# A nanobody against isoleucyl-tRNA synthetase, edit by edit

A glutamate on a helix of the target lies amid the tyrosines of a nanobody. It belongs to an acid-rich site on isoleucyl-tRNA synthetase, where helices, loops and a short strand come together.

The target sequence, which may be a single domain of the enzyme: MSVVYVLERYAEDHNSIVAIFKYAPDVEDILNVTHLTDIDKIKDLIRNDNAHIGDSLWSLTEWTLW

The starting nanobody, of 125 residues: EVQLVESGGGVVQPGGSLRLSCAASGFTISDYSMYWYRQAAGIERELIAAIIIGGNTAYVDSVKGRFTISRDNSENTMYLQMNSLRAEDTGLYYCARNGKTVLGGLIIRRSPYSWGQGTLVTVSS

Predicted starting complex, target first:
Amino acid sequence: MSVVYVLERYAEDHNSIVAIFKYAPDVEDILNVTHLTDIDKIKDLIRNDNAHIGDSLWSLTEWTLW
Amino acid sequence: EVQLVESGGGVVQPGGSLRLSCAASGFTISDYSMYWYRQAAGIERELIAAIIIGGNTAYVDSVKGRFTISRDNSENTMYLQMNSLRAEDTGLYYCARNGKTVLGGLIIRRSPYSWGQGTLVTVSS
Repeated sequence: MSVVYVLERYAEDHNSIVAIFKYAPDVEDILNVTHLTDIDKIKDLIRNDNAHIGDSLWSLTEWTLW
Repeated sequence: EVQLVESGGGVVQPGGSLRLSCAASGFTISDYSMYWYRQAAGIERELIAAIIIGGNTAYVDSVKGRFTISRDNSENTMYLQMNSLRAEDTGLYYCARNGKTVLGGLIIRRSPYSWGQGTLVTVSS
């Protein structure tokens, strides 16, 4: 059993898994896999597990892999 | 050997401008994401600006519109143009390089960041 962290983007017409991390990502990790430009919004995403950034809802969730 | 050397700090009046430089050696800056951090007295070092592989930039709200991160690949140097400086911008400014990130599938955290020694910016009357 292992745990991963899944970064998802929920756009109006589609949802996608953007990245999967073996460790809890920090701001720099998210910056390197996205085109996001607002560091404070990324901090909000990490702190609250979700945030509205631009036109999308972003989520960062822990998944258990069997 | 990887080295980062910050320069360009100094004393400036509120509303003034400074350009910080981060001269890199031992690696090619265009191959890495690069960062500016600042540390005010009594406060933890905070990330304020980033330039990502491919050229995208990101900022904290407190500097957005006033600071511009850029790099000159021919000089292997990153810059921070600081305009409309405020007293709260006073602090030590550090540049940093990340370790490379493996893209796709599963992301595994890379080697520790490399840091410069810092350059002091003082904004006072």

Numbering runs sequentially along each chain and follows no antibody scheme. All structures and binding outcomes here are computed predictions, with no experiment behind them.

In the starting model, that glutamate, target E28, meets binder Y35, Y37, L47 and Y113. The binder's CDR2 runs along the target loop around T37, while CDR3 pairs backbone to backbone with target I20 and K22. Each step edits the template, meaning the best design so far, and is judged against it.

## Step 1: A to M at position 58, R to N at position 109

Binder A58, in CDR2, rests against target T37 and I39, and R109, in CDR3, lies against target Y23. The prediction for this pair of edits lists its effect on binding as strongly unfavorable.

The variant cannot be placed reliably on the target. Methionine may be too long for the space alanine fills, but the two edits are not separated.

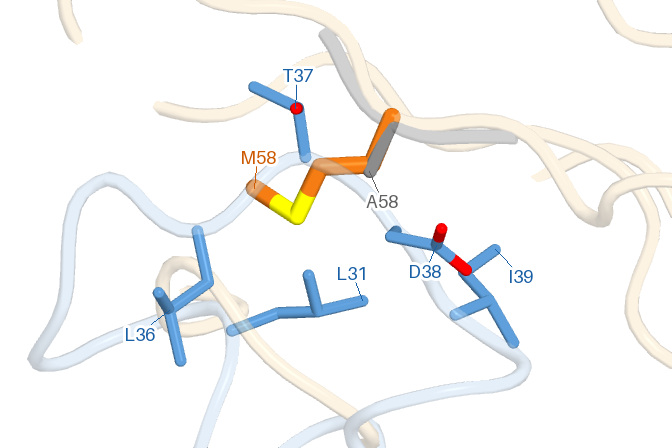
A to M at position 58, laid onto the template's pose near target L31 and L36 to I39, with the old side chain gray, the new one orange and target residues blue. Only one of the repeated predictions is pictured each time, with dashes for its possible hydrogen bonds; a bond that most other predictions lack is treated as absent in the text.

## Step 2: A to S at position 58, Y to E at position 113

The alanine beside target T37 and I39 becomes serine, and binder Y113, which leans on target E28, becomes glutamate. The predicted status is diminished affinity relative to the template.

No dependable pose emerges. A glutamate could repel target E28, and a hydroxyl may suit target I39 poorly; either could contribute.

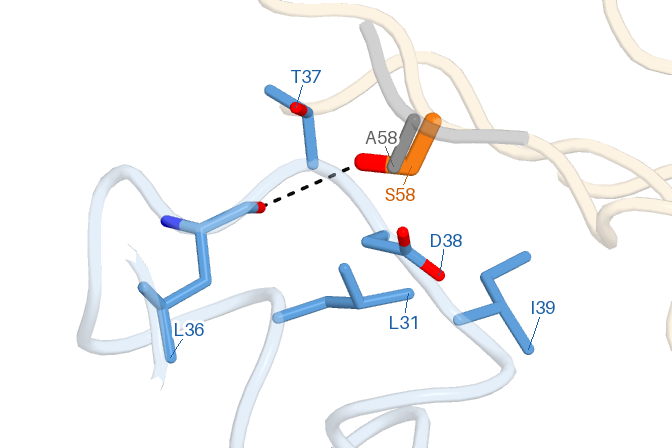
A to S at position 58, with target L31, L36, T37, D38 and I39.

## Step 3: S to L at position 33

Binder S33, in CDR1, forms a hydrogen bond with target N32. Were the binder to take on leucine here, the expected result would be a loss of binding.

The variant's placement is uncertain. Leucine adds bulk and has no hydroxyl, which plausibly makes it a poor neighbor for the target's amide.

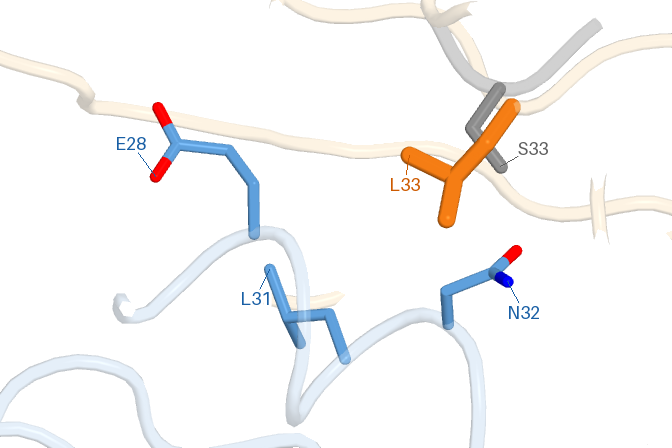
S to L at position 33, with target E28, L31 and N32.

## Step 4: A to D at position 58

Aspartate replaces the alanine that touches target T37 and I39. In this variant, predicted recognition of the target is far poorer than in the template.

The model settles on no trustworthy arrangement, but the loss belongs to this edit alone. A carboxylate is probably costly to bury against target I39, especially with target D38 nearby.

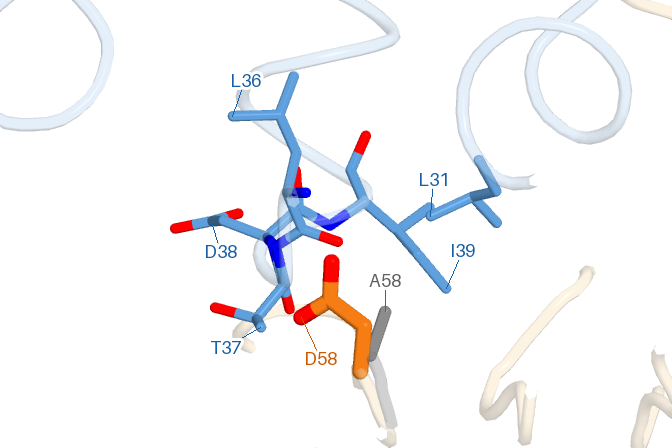
A to D at position 58, laid onto the template's pose near target L31 and L36 to I39.

## Step 5: K to Q at position 100, I to V at position 108

In CDR3, K100 has no steady contact with the target, and I108 only grazes target Y23. Against the target, the doubly edited variant is predicted to perform better than the template, and both edits are carried forward.

Q100 lightly touches target Y23, D29 and N32, and V108 brushes target K22 and Y23. Binder R110 now lies against target Y23 and hydrogen-bonds to the backbone of target A24, while binder N56 shifts its bond with target H35 to that residue's backbone. The benefit may come from a better-seated CDR3, though neither edit can claim it alone.

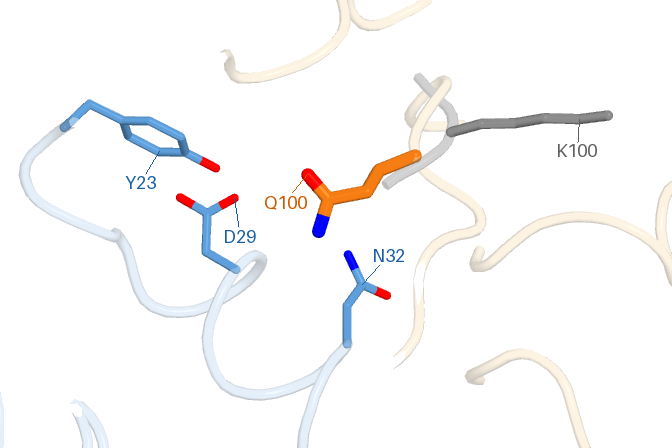
K to Q at position 100, with target Y23, D29 and N32.

## Step 6: I to Y at position 52

Binder I52, in CDR2, makes a nonpolar contact with target L31. The computed effect of tyrosine on binding is strongly unfavorable.

Y52 keeps that contact, reaches target H35 and L36, and hydrogen-bonds to the latter's backbone. Binder E46 gains a salt bridge with target K43, and binder N98 meets target N32. However, binder N56 loses its bond to target H35, and binder K64 its salt bridge with target D38. The ring may push the interface into a less favorable arrangement despite the added contacts.

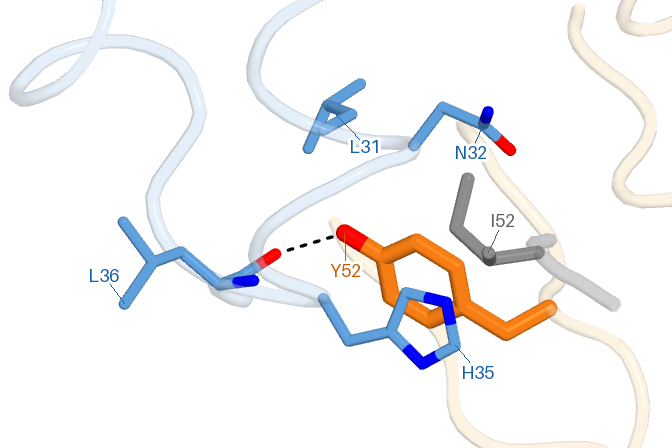
I to Y at position 52, with target L31, N32, H35 and L36.

## Step 7: Y to N at position 35

Binder Y35 lies against target E28 and hydrogen-bonds to target N32. With asparagine in its place, predicted affinity is greatly diminished versus the template.

N35 scarcely reaches target E28, and binder R110 loses its hold on target Y23 and A24. Asparagine is polar, but it seems to lack the reach and flat surface that let tyrosine serve both partners.

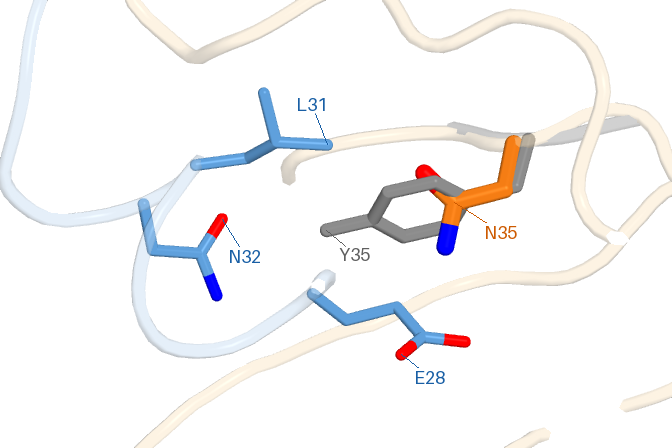
Y to N at position 35, with target E28, L31 and N32.

## Step 8: A to E at position 58, V to I at position 108

Binder A58 sits against target T37 and I39, and V108, which here reverts to isoleucine, skims target K22 and Y23. Were the binder to adopt both edits, the modelled result would be a large loss of binding.

No reliable pose is found. By analogy with aspartate in step 4, glutamate is the likelier cause, although the reversion may contribute.

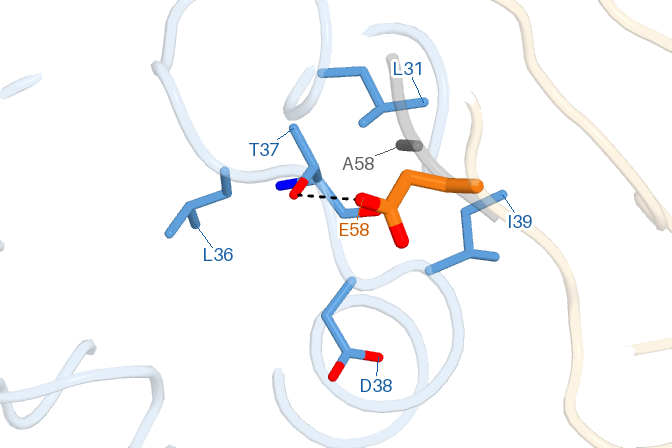
A to E at position 58, with target L31, L36, T37, D38 and I39.

## Step 9: S to D at position 33, R to V at position 109

Binder S33 bonds to target N32, while R109 has only a glancing contact with target Y23 in this template. In the variant, computed recognition of the target is poorer.

D33 keeps the hydrogen bond, and V109 still grazes target Y23. The losses lie elsewhere: binder Y35 no longer bonds to target N32, binder I107 leaves target Y23, and binder R110 releases the backbone of target A24. Either edit might unsettle these neighbors.

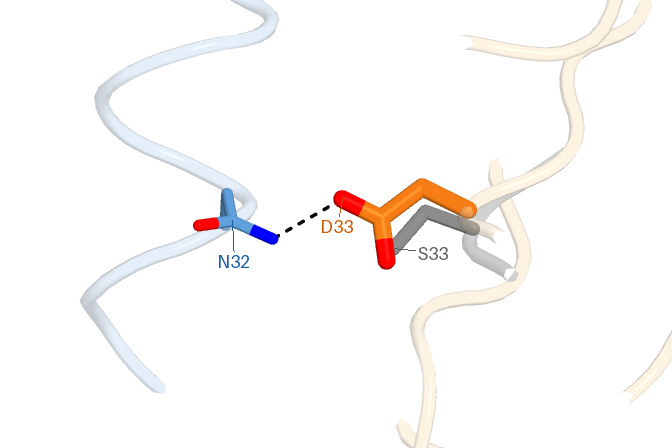
S to D at position 33, with target N32.

## Step 10: S to T at position 33

Threonine adds a methyl group to the serine that bonds with target N32. Against the target, this variant is predicted to perform worse than the template.

The hydrogen bond survives, so the contacts do not explain the result. Since every replacement so far is larger than serine, space may be limiting.

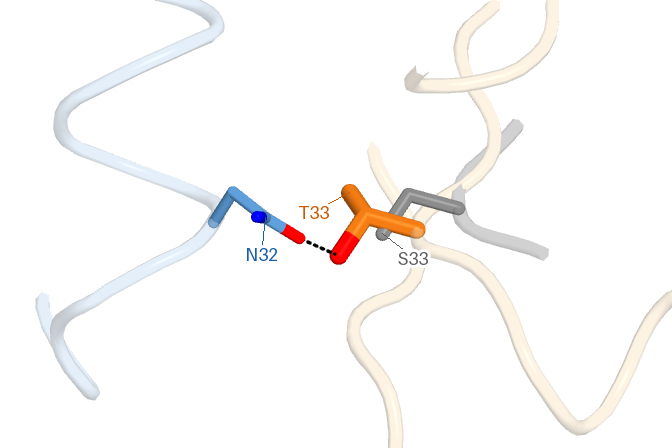
S to T at position 33, with target N32.

## Step 11: I to Q at position 52

A polar amide replaces the isoleucine resting on target L31. The prediction lists the effect on binding as unfavorable.

Q52 hydrogen-bonds to the backbone of target L31 and T34. Target N32 gains a bond from binder Q100 but loses the one from binder Y35. As with tyrosine, new polar contacts appear to be a poor exchange for isoleucine's compact nonpolar fit.

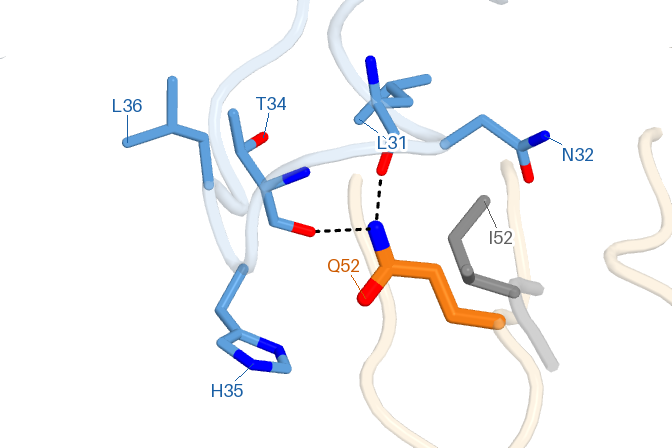
I to Q at position 52, with target L31, N32, T34, H35 and L36.

## Step 12: T to L at position 57

Binder T57, in CDR2, makes only marginal contact with target T37. With leucine here, predicted affinity stays about level with the template, which remains unchanged.

L57 is just as marginal, although binder A58 gains contact with target L31. The side chain at position 57 probably points largely away from the interface.

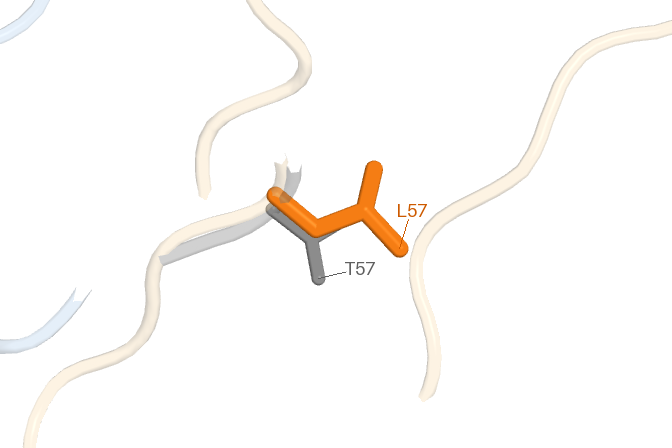
T to L at position 57, with no target residue close enough to be drawn.

## Step 13: T to E at position 101

Binder T101, in CDR3, has no lasting contact with the target. Were it to become glutamate, the predicted result would be an improvement in binding, so the edit joins the template.

E101 has no steady partner either, and the bonds from binder N56 and R110 to the backbone of target H35 and A24 disappear. The contacts leave this gain unexplained.

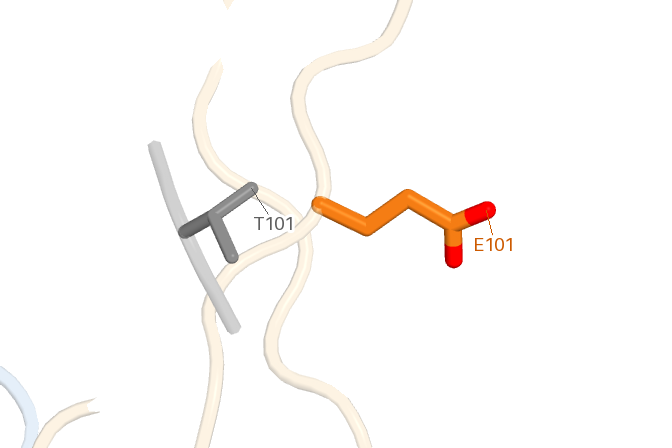
T to E at position 101, with the old binder laid onto the new pose and no target residue close enough to be drawn.

## Step 14: N to S at position 98, R to S at position 109

Binder N98 brushes target E28, and R109 brushes target Y23. In the variant with both serines, modelled recognition is poorer than in the template.

S98 just reaches target N32, and S109 just reaches target D29. Such faint contacts explain little. Removing a positive charge near an acidic surface may matter, but neither edit is tested alone.

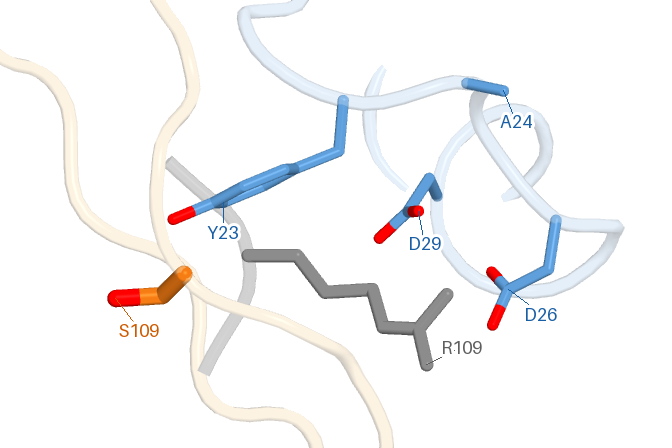
R to S at position 109, with target Y23, A24, D26 and D29.

## Step 15: N to R at position 98

Arginine replaces the CDR3 asparagine at the fringe of target E28. Against the target, this variant is expected to perform better, and it becomes the template.

R98 forms salt bridges with target D26 and D29, and binder R110 regains its bond to the backbone of target A24. The long, positively charged side chain probably helps by engaging carboxylates that asparagine cannot reach.

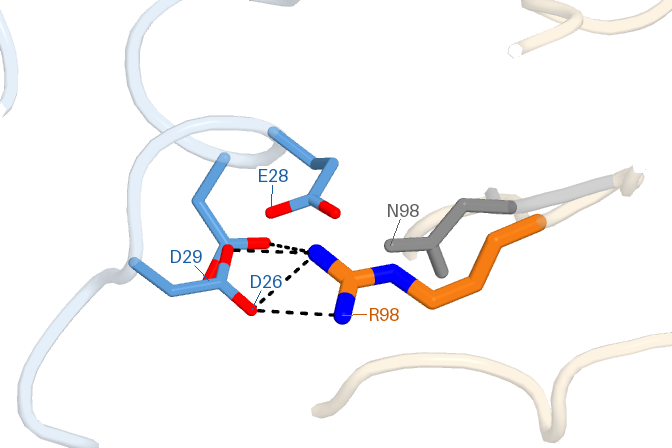
N to R at position 98, with target D26, E28 and D29.

## Step 16: L to G at position 106

Binder L106 lies across target I20 and K22. The computed effect of glycine on binding is unfavorable.

G106 hardly touches target I20. Binder I107 loses its backbone bonds to target I20 and K22 and trades contact with target F21 for K22, while binder V108 takes over the pairing with target I20. Farther off, binder I52 gains contact with target N32. The pairing appears to slip, suggesting that leucine holds it in register where flexible glycine cannot.

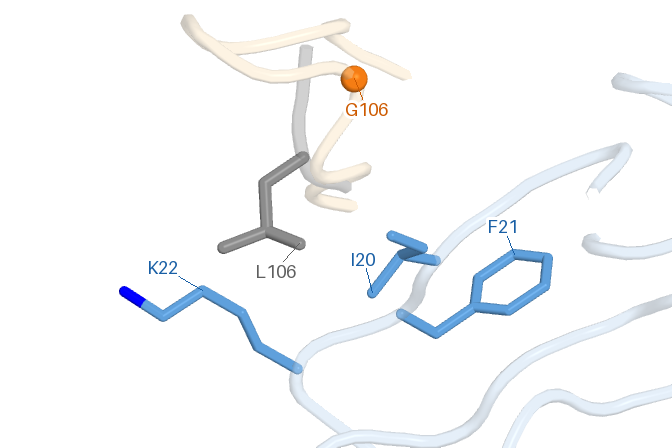
L to G at position 106, with target I20, F21 and K22.

## Step 17: S to I at position 33, Y to W at position 35

Binder S33 and Y35 both hydrogen-bond to target N32, and Y35 also rests on target E28. The predicted status of this pair is sharply diminished affinity versus the template.

The variant has no well-defined pose. Both edits add bulk and remove a hydroxyl, which may crowd the target helix, though their shares are unknown.

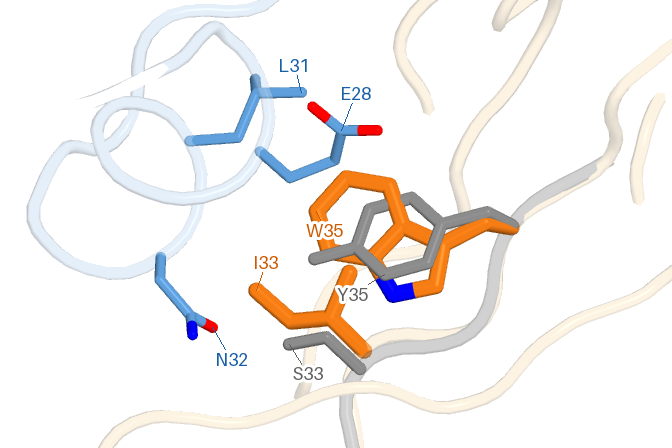
Y to W at position 35 and S to I at position 33, with target E28, L31 and N32.

## The resulting design

The best design overall is the template from step 15: EVQLVESGGGVVQPGGSLRLSCAASGFTISDYSMYWYRQAAGIERELIAAIIIGGNTAYVDSVKGRFTISRDNSENTMYLQMNSLRAEDTGLYYCARRGQEVLGGLIVRRSPYSWGQGTLVTVSS

It carries K to Q at position 100, I to V at position 108, T to E at position 101 and N to R at position 98. Its predicted binding is far better than that of the start, and its interface is modelled with confidence.

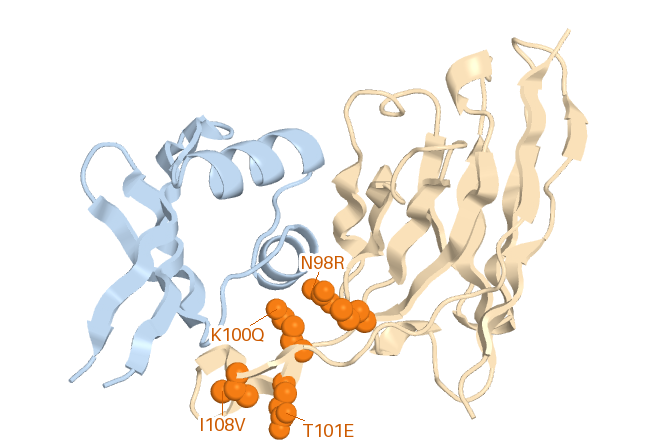
The whole final complex, with the target pale blue, the binder pale orange and the side chains that differ from the start as orange spheres.

## What this target wants from a binder

At target D26 and D29, the predictions favor long, positively charged side chains. Binder R98 and R110 both form salt bridges there in the final model, and Q100 hydrogen-bonds to target D29. Placement seems to matter more than net charge, since glutamate at binder position 101 is also favored.

Around target E28, L31 and N32, they favor a small serine at binder position 33, tyrosine at 35 and a compact, nonpolar isoleucine at 52. Binder Y37 and Y113 add hydrogen bonds to target E28.

Backbone pairing holds both flanks. Binder Y59 pairs with target T37 and I39, and alanine is preferred beside it at position 58, while position 57 accepts threonine or leucine. Binder I107 pairs with target I20 and K22, apparently supported by leucine at 106.

The predictions argue against acid or bulk at binder position 58, enlarging 33, shortening 35, tyrosine or glutamine at 52, and glycine at 106. On this surface, a new hydrogen bond is no assurance of better predicted binding when it disturbs the fit around it.